A helical minibinder against an actinomycete polyketide cyclase

The surface that the binder covered was largely aromatic, formed by a glycine- and tryptophan-rich loop, the neighbouring strands and several flanking helices. It belongs to an Actinomycetes protein of the polyketide cyclase / dehydrase and lipid transport family.

Target sequence: MIVLTDTVDASVDRVLDLLARRFGGVVGLDPARVEIDREHGRFAYQGGWWYRGEYEITKEAGRTRVTHRVINVAGWGSKWAVPLANKFFIGFRPQTTAGFRELLREAGQSH

Starting binder sequence: SEEAKKEAIEEIEKLAKELKEAIKKNNKPEDIAIEFDKYTQKVVEFYKKKGFSDFEIEASPLLFDIAMDKLLKQ

The predicted pose of the binder on its target:
């Protein structure tokens, strides 16, 4: 599992709007693969096999905390679920970190 | 560009078919994980080589997972 968390000077709704816009622009991504819960500050996407990404966006002492998780959700008892989770997450953490930082940078701009 | 995006989708579909065949040839979870990591890295490197944004590179494993999901459900 990859877990990234940081705060930004932007509203919960602005972060959700940026996420929706970014994922809405991904060619080949069916909107049904994206889950948005504005009331609870949650945004998620899933490929259907093993890959799930989640954002949790919450108010924190006058700022907004953004927590991003990348999770292996392959079915329980899958013979390859554990190895996929460990190896991929280590190798992909730099790309995930860059995307997370870019999101927060953009959300905090214009304010 | 639109050409680069179309090429990326075609490459993802090609690599997904190759990974599906590699999975069929392997019985051990450890060996399947090696093939999975190899092909996922190929997708990411294709996006980097084509000059996609950091966000698009980050999204490439999601698109690959979608392609694999469709193939594995057949």

The 74-residue binder docked mainly through its second and third helices. Each candidate was made from the running best and compared with it. All structures and changes in binding were computed predictions, with nothing measured at the bench.

1. Changing aspartate 54 to proline and alanine 59 to leucine, both in helix 3, improved predicted binding. Asp54 had placed a negative charge near the target's Glu102, whereas proline packed against that residue and kept the contact with Ala98. Leu59 reached the target's Phe23 and Tyr45, where alanine had made no steady contact. Relief of repulsion and added hydrophobic packing may both have helped, and the candidate became the running best.

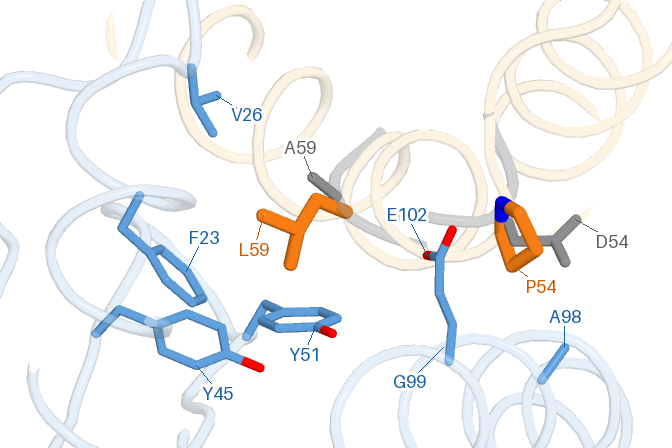
Aspartate 54 to proline and alanine 59 to leucine, with old side chains gray, new ones orange and target residues, including Phe23, Tyr45 and Glu102, blue. Dashes in these pictures mark polar contacts in a single prediction; the discussion ignores those that don't recur across predictions.

2. With aspartate 65 to phenylalanine and aspartate 69 to lysine, the candidate underperformed badly in silico. Asp65 had hydrogen-bonded to the target's loop backbone from Gly48 to Tyr51, which phenylalanine's side chain cannot do, and Asp69 had lain against Gly48. No reliable docking emerged, so the new contacts could not be read.

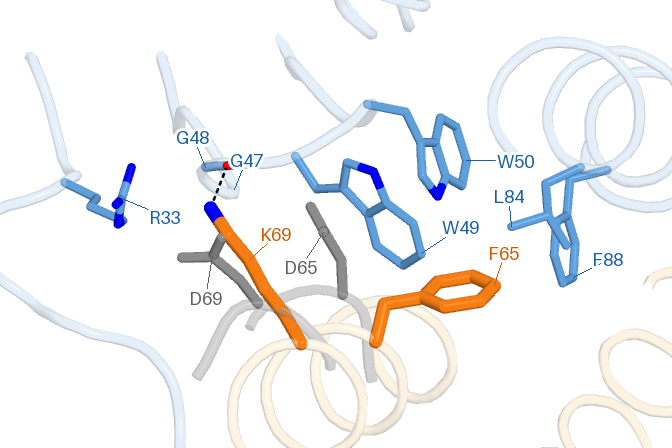
Aspartate 65 to phenylalanine and aspartate 69 to lysine, beside target Arg33 and Gly47 to Trp50.

3. Phenylalanine 36 to histidine in helix 2, with proline 61 to isoleucine in helix 3, outperformed the running best in silico. Histidine preserved the packing on the target's Trp49 and Trp50, traded Phe88 for Leu84 and added a hydrogen bond to Trp50. Ile61 stayed on Tyr51 and moved from Phe92 to Phe88, while the binder's Leu19 and Ile23 gained contact with Trp49. The new hydrogen bond and the removal of a mid-helix proline were both plausible contributors. Both substitutions were carried forward.

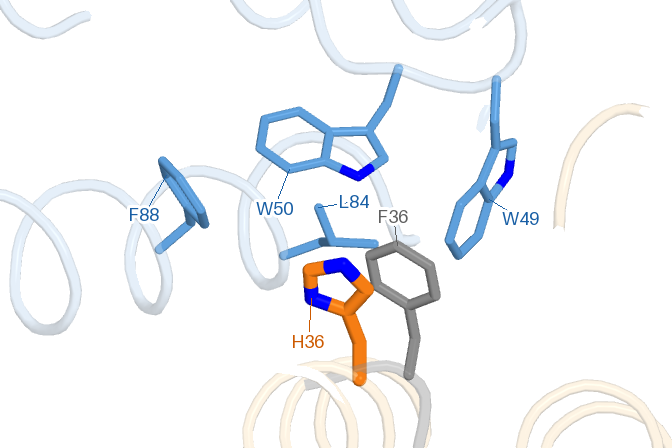
Phenylalanine 36 to histidine, among target Trp49, Trp50, Leu84 and Phe88.

4. Returning histidine 36 to phenylalanine while changing phenylalanine 55 to tyrosine reduced predicted binding. The binder's Tyr55 kept the packing on the target's Arg22 and Phe23 and added a hydrogen bond to the Arg22 backbone, but position 36 lost its bond to Trp50. That suggested a role for histidine, though a cost from tyrosine could not be excluded.

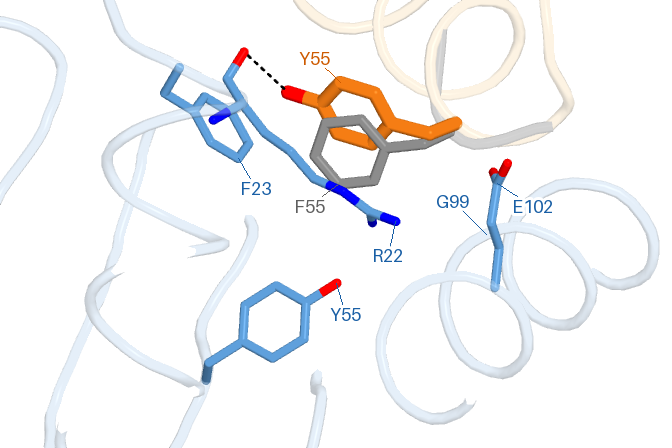
Phenylalanine 55 to tyrosine, near target Arg22, Phe23 and Glu102.

5. Aspartate 31 to glutamate and leucine 71 to alanine left predicted binding essentially unchanged. Neither position, in helices 2 and 3 respectively, touched the target consistently before or after, which probably explained the tolerance. The running best stayed.

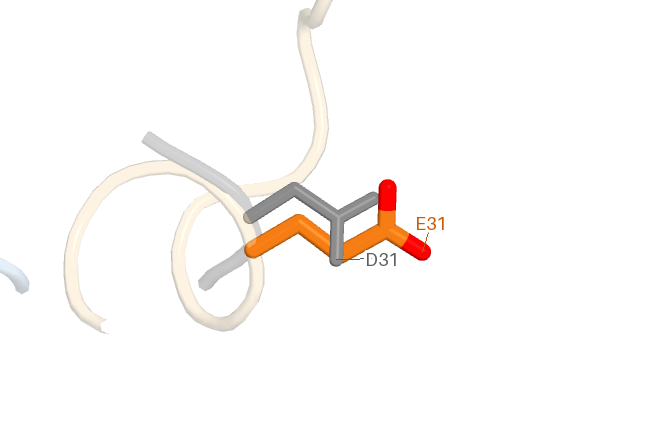
Aspartate 31 to glutamate, with no target residue close enough to draw.

6. The pairing of threonine 40 to isoleucine with isoleucine 66 to tyrosine performed about as well as the running best in silico. Position 40 remained on the target's Phe92. Tyr66 kept Arg33, gave up Gly47 and reached across Gly28 to Asp30, hydrogen-bonding to the backbone there. The extra contacts brought no net gain, and neither substitution was kept.

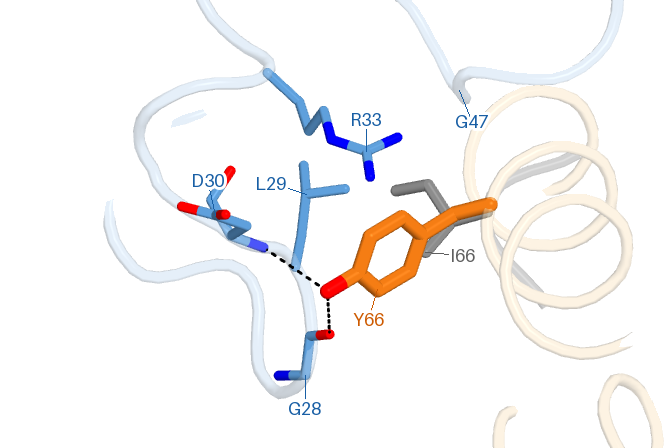
Isoleucine 66 to tyrosine, beside target Gly28, Leu29, Asp30 and Arg33.

7. Predicted binding fell with isoleucine 23 to valine in helix 1 and isoleucine 32 to asparagine in helix 2. The shorter valine no longer reached the target's Trp49, and asparagine left Trp80 and only grazed Leu84. Both tryptophans lost a hydrophobic partner, although those losses alone need not have accounted for the decline.

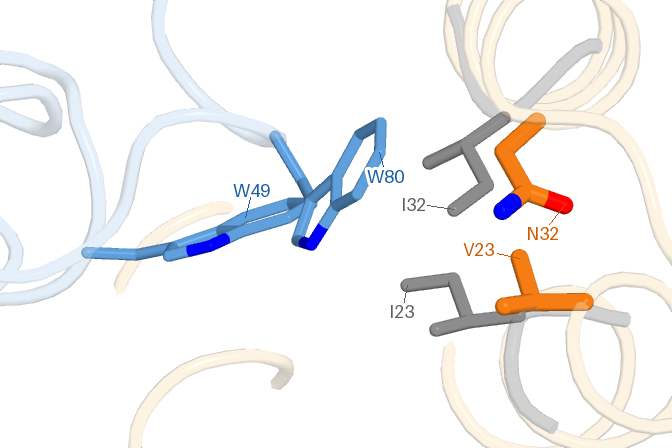
Isoleucine 23 to valine and isoleucine 32 to asparagine, with target Trp49 and Trp80.

8. A candidate carrying glutamine 41 to tyrosine and aspartate 65 to threonine underperformed in silico. Tyr41 lay against the target's Gly91, where glutamine had met Phe92. Thr65 still packed along Trp49 to Tyr51 but made none of aspartate's hydrogen bonds. A short, neutral hydroxyl group seemed a poor replacement for a carboxylate in this loop.

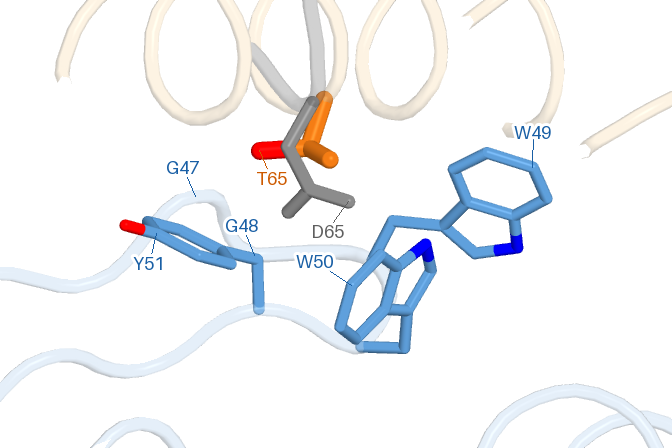
Aspartate 65 to threonine, against target Gly47 to Tyr51.

9. Leucine 59 to phenylalanine together with aspartate 69 to arginine sharply reduced predicted binding. Phe59 met the same target residues as leucine, Phe23 and Val26. Arg69 touched Gly48 and Trp49 but forfeited the salt bridge to the target's Arg33. Charge reversal was the likelier cause, though the larger ring might also have fitted poorly.

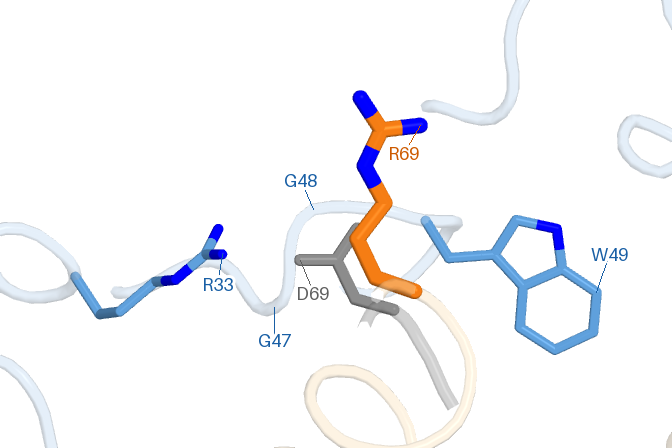
Aspartate 69 to arginine, near target Arg33, Gly48 and Trp49.

10. After proline 29 to lysine and leucine 62 to isoleucine, predicted binding was much reduced. Pro29, early in helix 2, had rested on the target's Lys79 and Pro83, while lysine found no lasting partner. Ile62 held Tyr45 and Tyr51 but lost Phe23 and Gln46, perhaps because branching near the backbone shortened its reach. Either loss could have mattered.

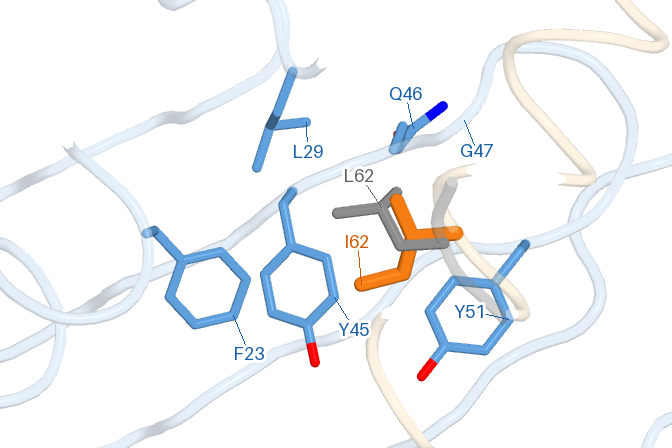
Leucine 62 to isoleucine, among target Phe23, Tyr45, Gln46 and Tyr51.

11. Isoleucine 32 to glycine with alanine 33 to arginine made little difference in silico. Glycine gave up the target's Trp80 and merely brushed Pro83, though the binder's Lys24 picked up Trp80. The new arginine kept Pro83 and exchanged Leu84 and Lys87 for Phe89. Ile32 was thus dispensable in this setting, but the pair was not adopted.

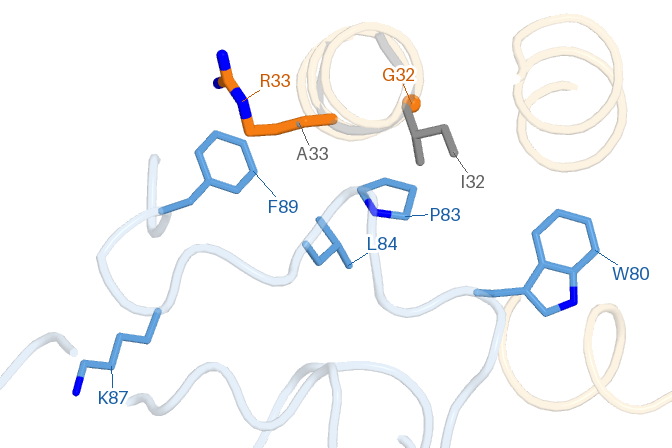
Isoleucine 32 to glycine and alanine 33 to arginine, near target Trp80, Pro83 and Phe89.

12. Predicted binding held about level with glutamate 58 to glutamine and aspartate 69 to glutamate. Gln58 preserved the hydrogen bond to the target's His68 and added another to Tyr45, while Glu69 maintained the salt bridge with Arg33. Hydrogen bonding without a charge apparently sufficed at 58, and either acid served at 69. The running best remained in place.

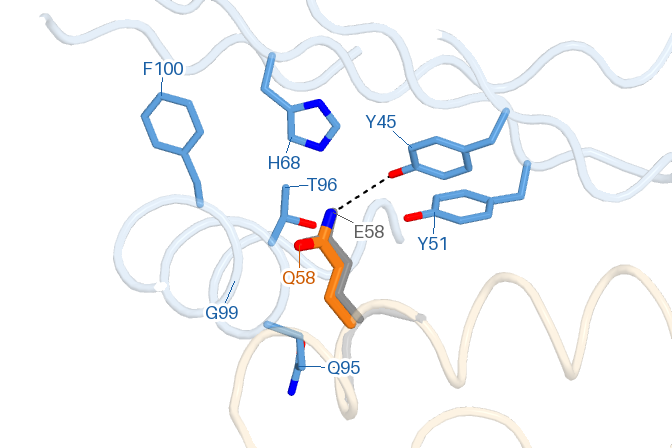
Glutamate 58 to glutamine, near target Tyr45, His68 and Thr96.

13. Aspartate 37 to alanine and aspartate 65 to glutamate underperformed by a wide margin in silico. Position 37 shifted from the target's Lys87 to Phe88. Glu65 kept its charge and the backbone hydrogen bonds to Trp49 and Trp50, but lost those to Gly48 and Tyr51. The extra methylene probably misplaced the carboxylate, although removing an acid beside Lys87 may have added to the cost.

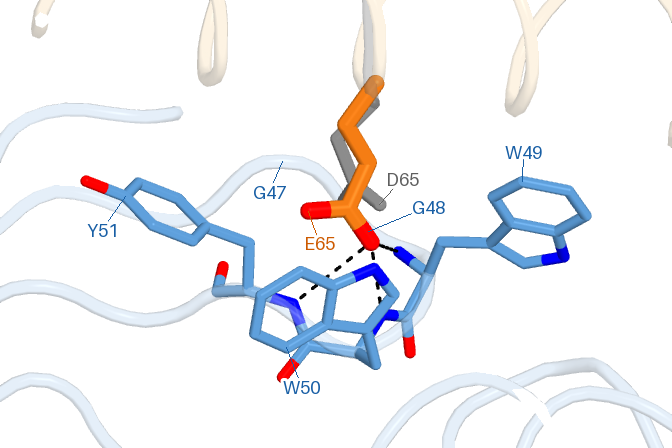
Aspartate 65 to glutamate, against target Gly47 to Tyr51.

14. Combining leucine 62 to isoleucine with aspartate 65 to leucine greatly reduced predicted binding. Ile62 again lost the target's Phe23 and Gln46. Leu65, similar to aspartate in shape, packed on Trp49 to Tyr51 without any hydrogen bonds, presumably leaving the loop's backbone amides unsatisfied.

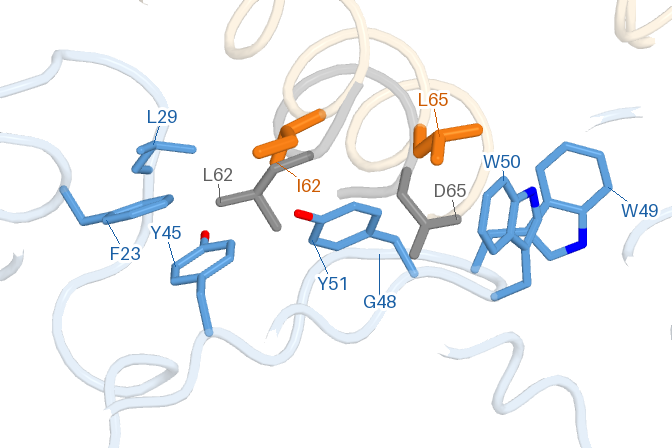
Leucine 62 to isoleucine and aspartate 65 to leucine, with target Phe23, Tyr45 and Gly48 to Tyr51.

15. With phenylalanine 55 to proline and isoleucine 61 to proline, the candidate heavily underperformed the running best in silico. Pro55 touched only the target's Glu102, losing the packing on Arg22 and Phe23 and, having no amide hydrogen, the backbone hydrogen bond to Glu102. Pro61 traded Phe88 for Trp50 and Phe92. Both prolines may also have strained helix 3.

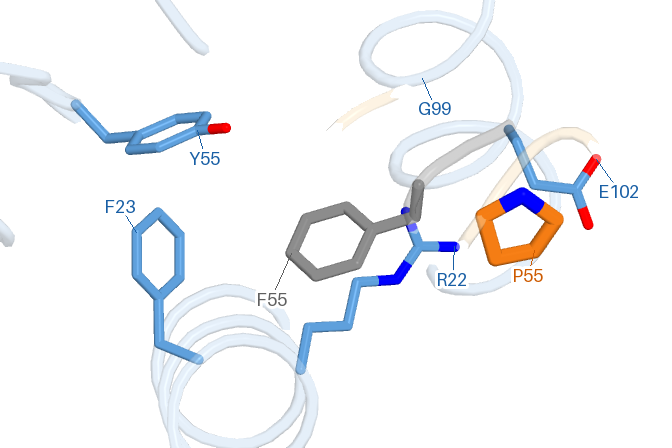
Phenylalanine 55 to proline, near target Arg22, Phe23 and Glu102.

16. Isoleucine 61 to leucine plus methionine 68 to isoleucine lowered predicted binding. Leu61 stayed on the target's Tyr51 but moved from Phe88 to Phe92, and position 68 still packed on Trp49. Some peripheral contacts also slipped, but these modest differences did not clearly explain the result.

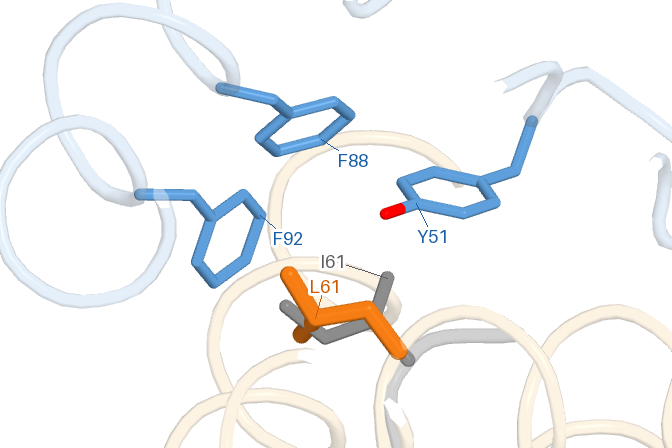
Isoleucine 61 to leucine, among target Tyr51, Phe88 and Phe92.

17. Isoleucine 23 to lysine and leucine 62 to phenylalanine left predicted binding about the same. Lys23 scarcely reached the target's Trp49, while Phe62 kept all of leucine's partners and added Leu29 and Gly47. The site evidently had room for a ring, though a gain there could have masked a loss at 23. The pair was not retained.

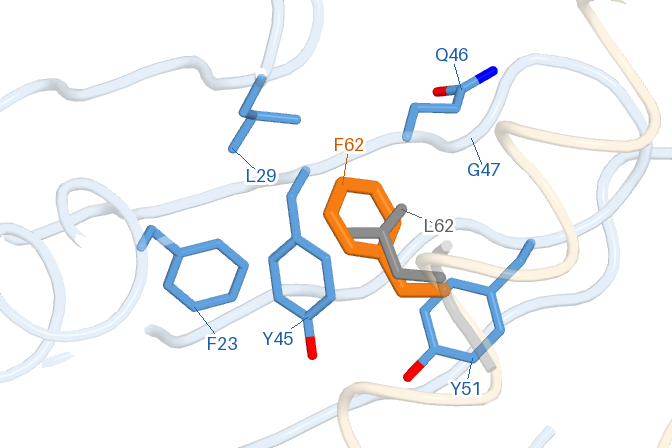
Leucine 62 to phenylalanine, among target Phe23, Leu29, Tyr45 and Tyr51.

Candidate 3 was the best overall. Carrying His36, Pro54, Leu59 and Ile61, it far outperformed the starting design in silico, and its interface was predicted with confidence.

Final binder sequence: SEEAKKEAIEEIEKLAKELKEAIKKNNKPEDIAIEHDKYTQKVVEFYKKKGFSPFEIELSILLFDIAMDKLLKQ

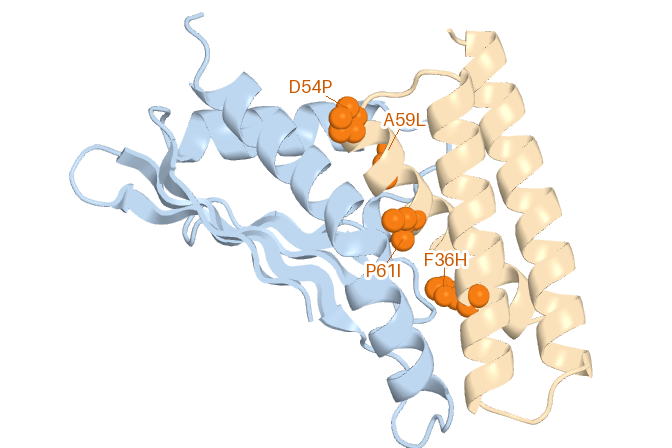
The final complex, with the target pale blue, the binder pale orange and side chains that differ from the start as orange spheres.

Because substitutions came in pairs, the preferences at single positions were inferences. Above all, the predictions favored aspartate at binder position 65, hydrogen-bonded to the target's backbone from Gly48 to Tyr51: every candidate that replaced it underperformed, even with glutamate. They also favored an acid at 69 opposite the target's Arg33, histidine at 36 against Trp50, and a hydrogen-bonding side chain at 58 for His68.

Around these polar anchors, the predictions favored hydrophobic packing on the target's aromatic residues: phenylalanine at 55 and leucine at 59 against Phe23, isoleucine at 61 against Tyr51 and Phe88, and leucine or phenylalanine at 62 between Phe23 and Tyr45. Proline suited position 54, beside the target's Glu102. The choices to avoid, on this modelled evidence, were an acid at 54, a positive charge at 69, isoleucine at 62, proline at 55 or 61, and any disturbance of Asp65.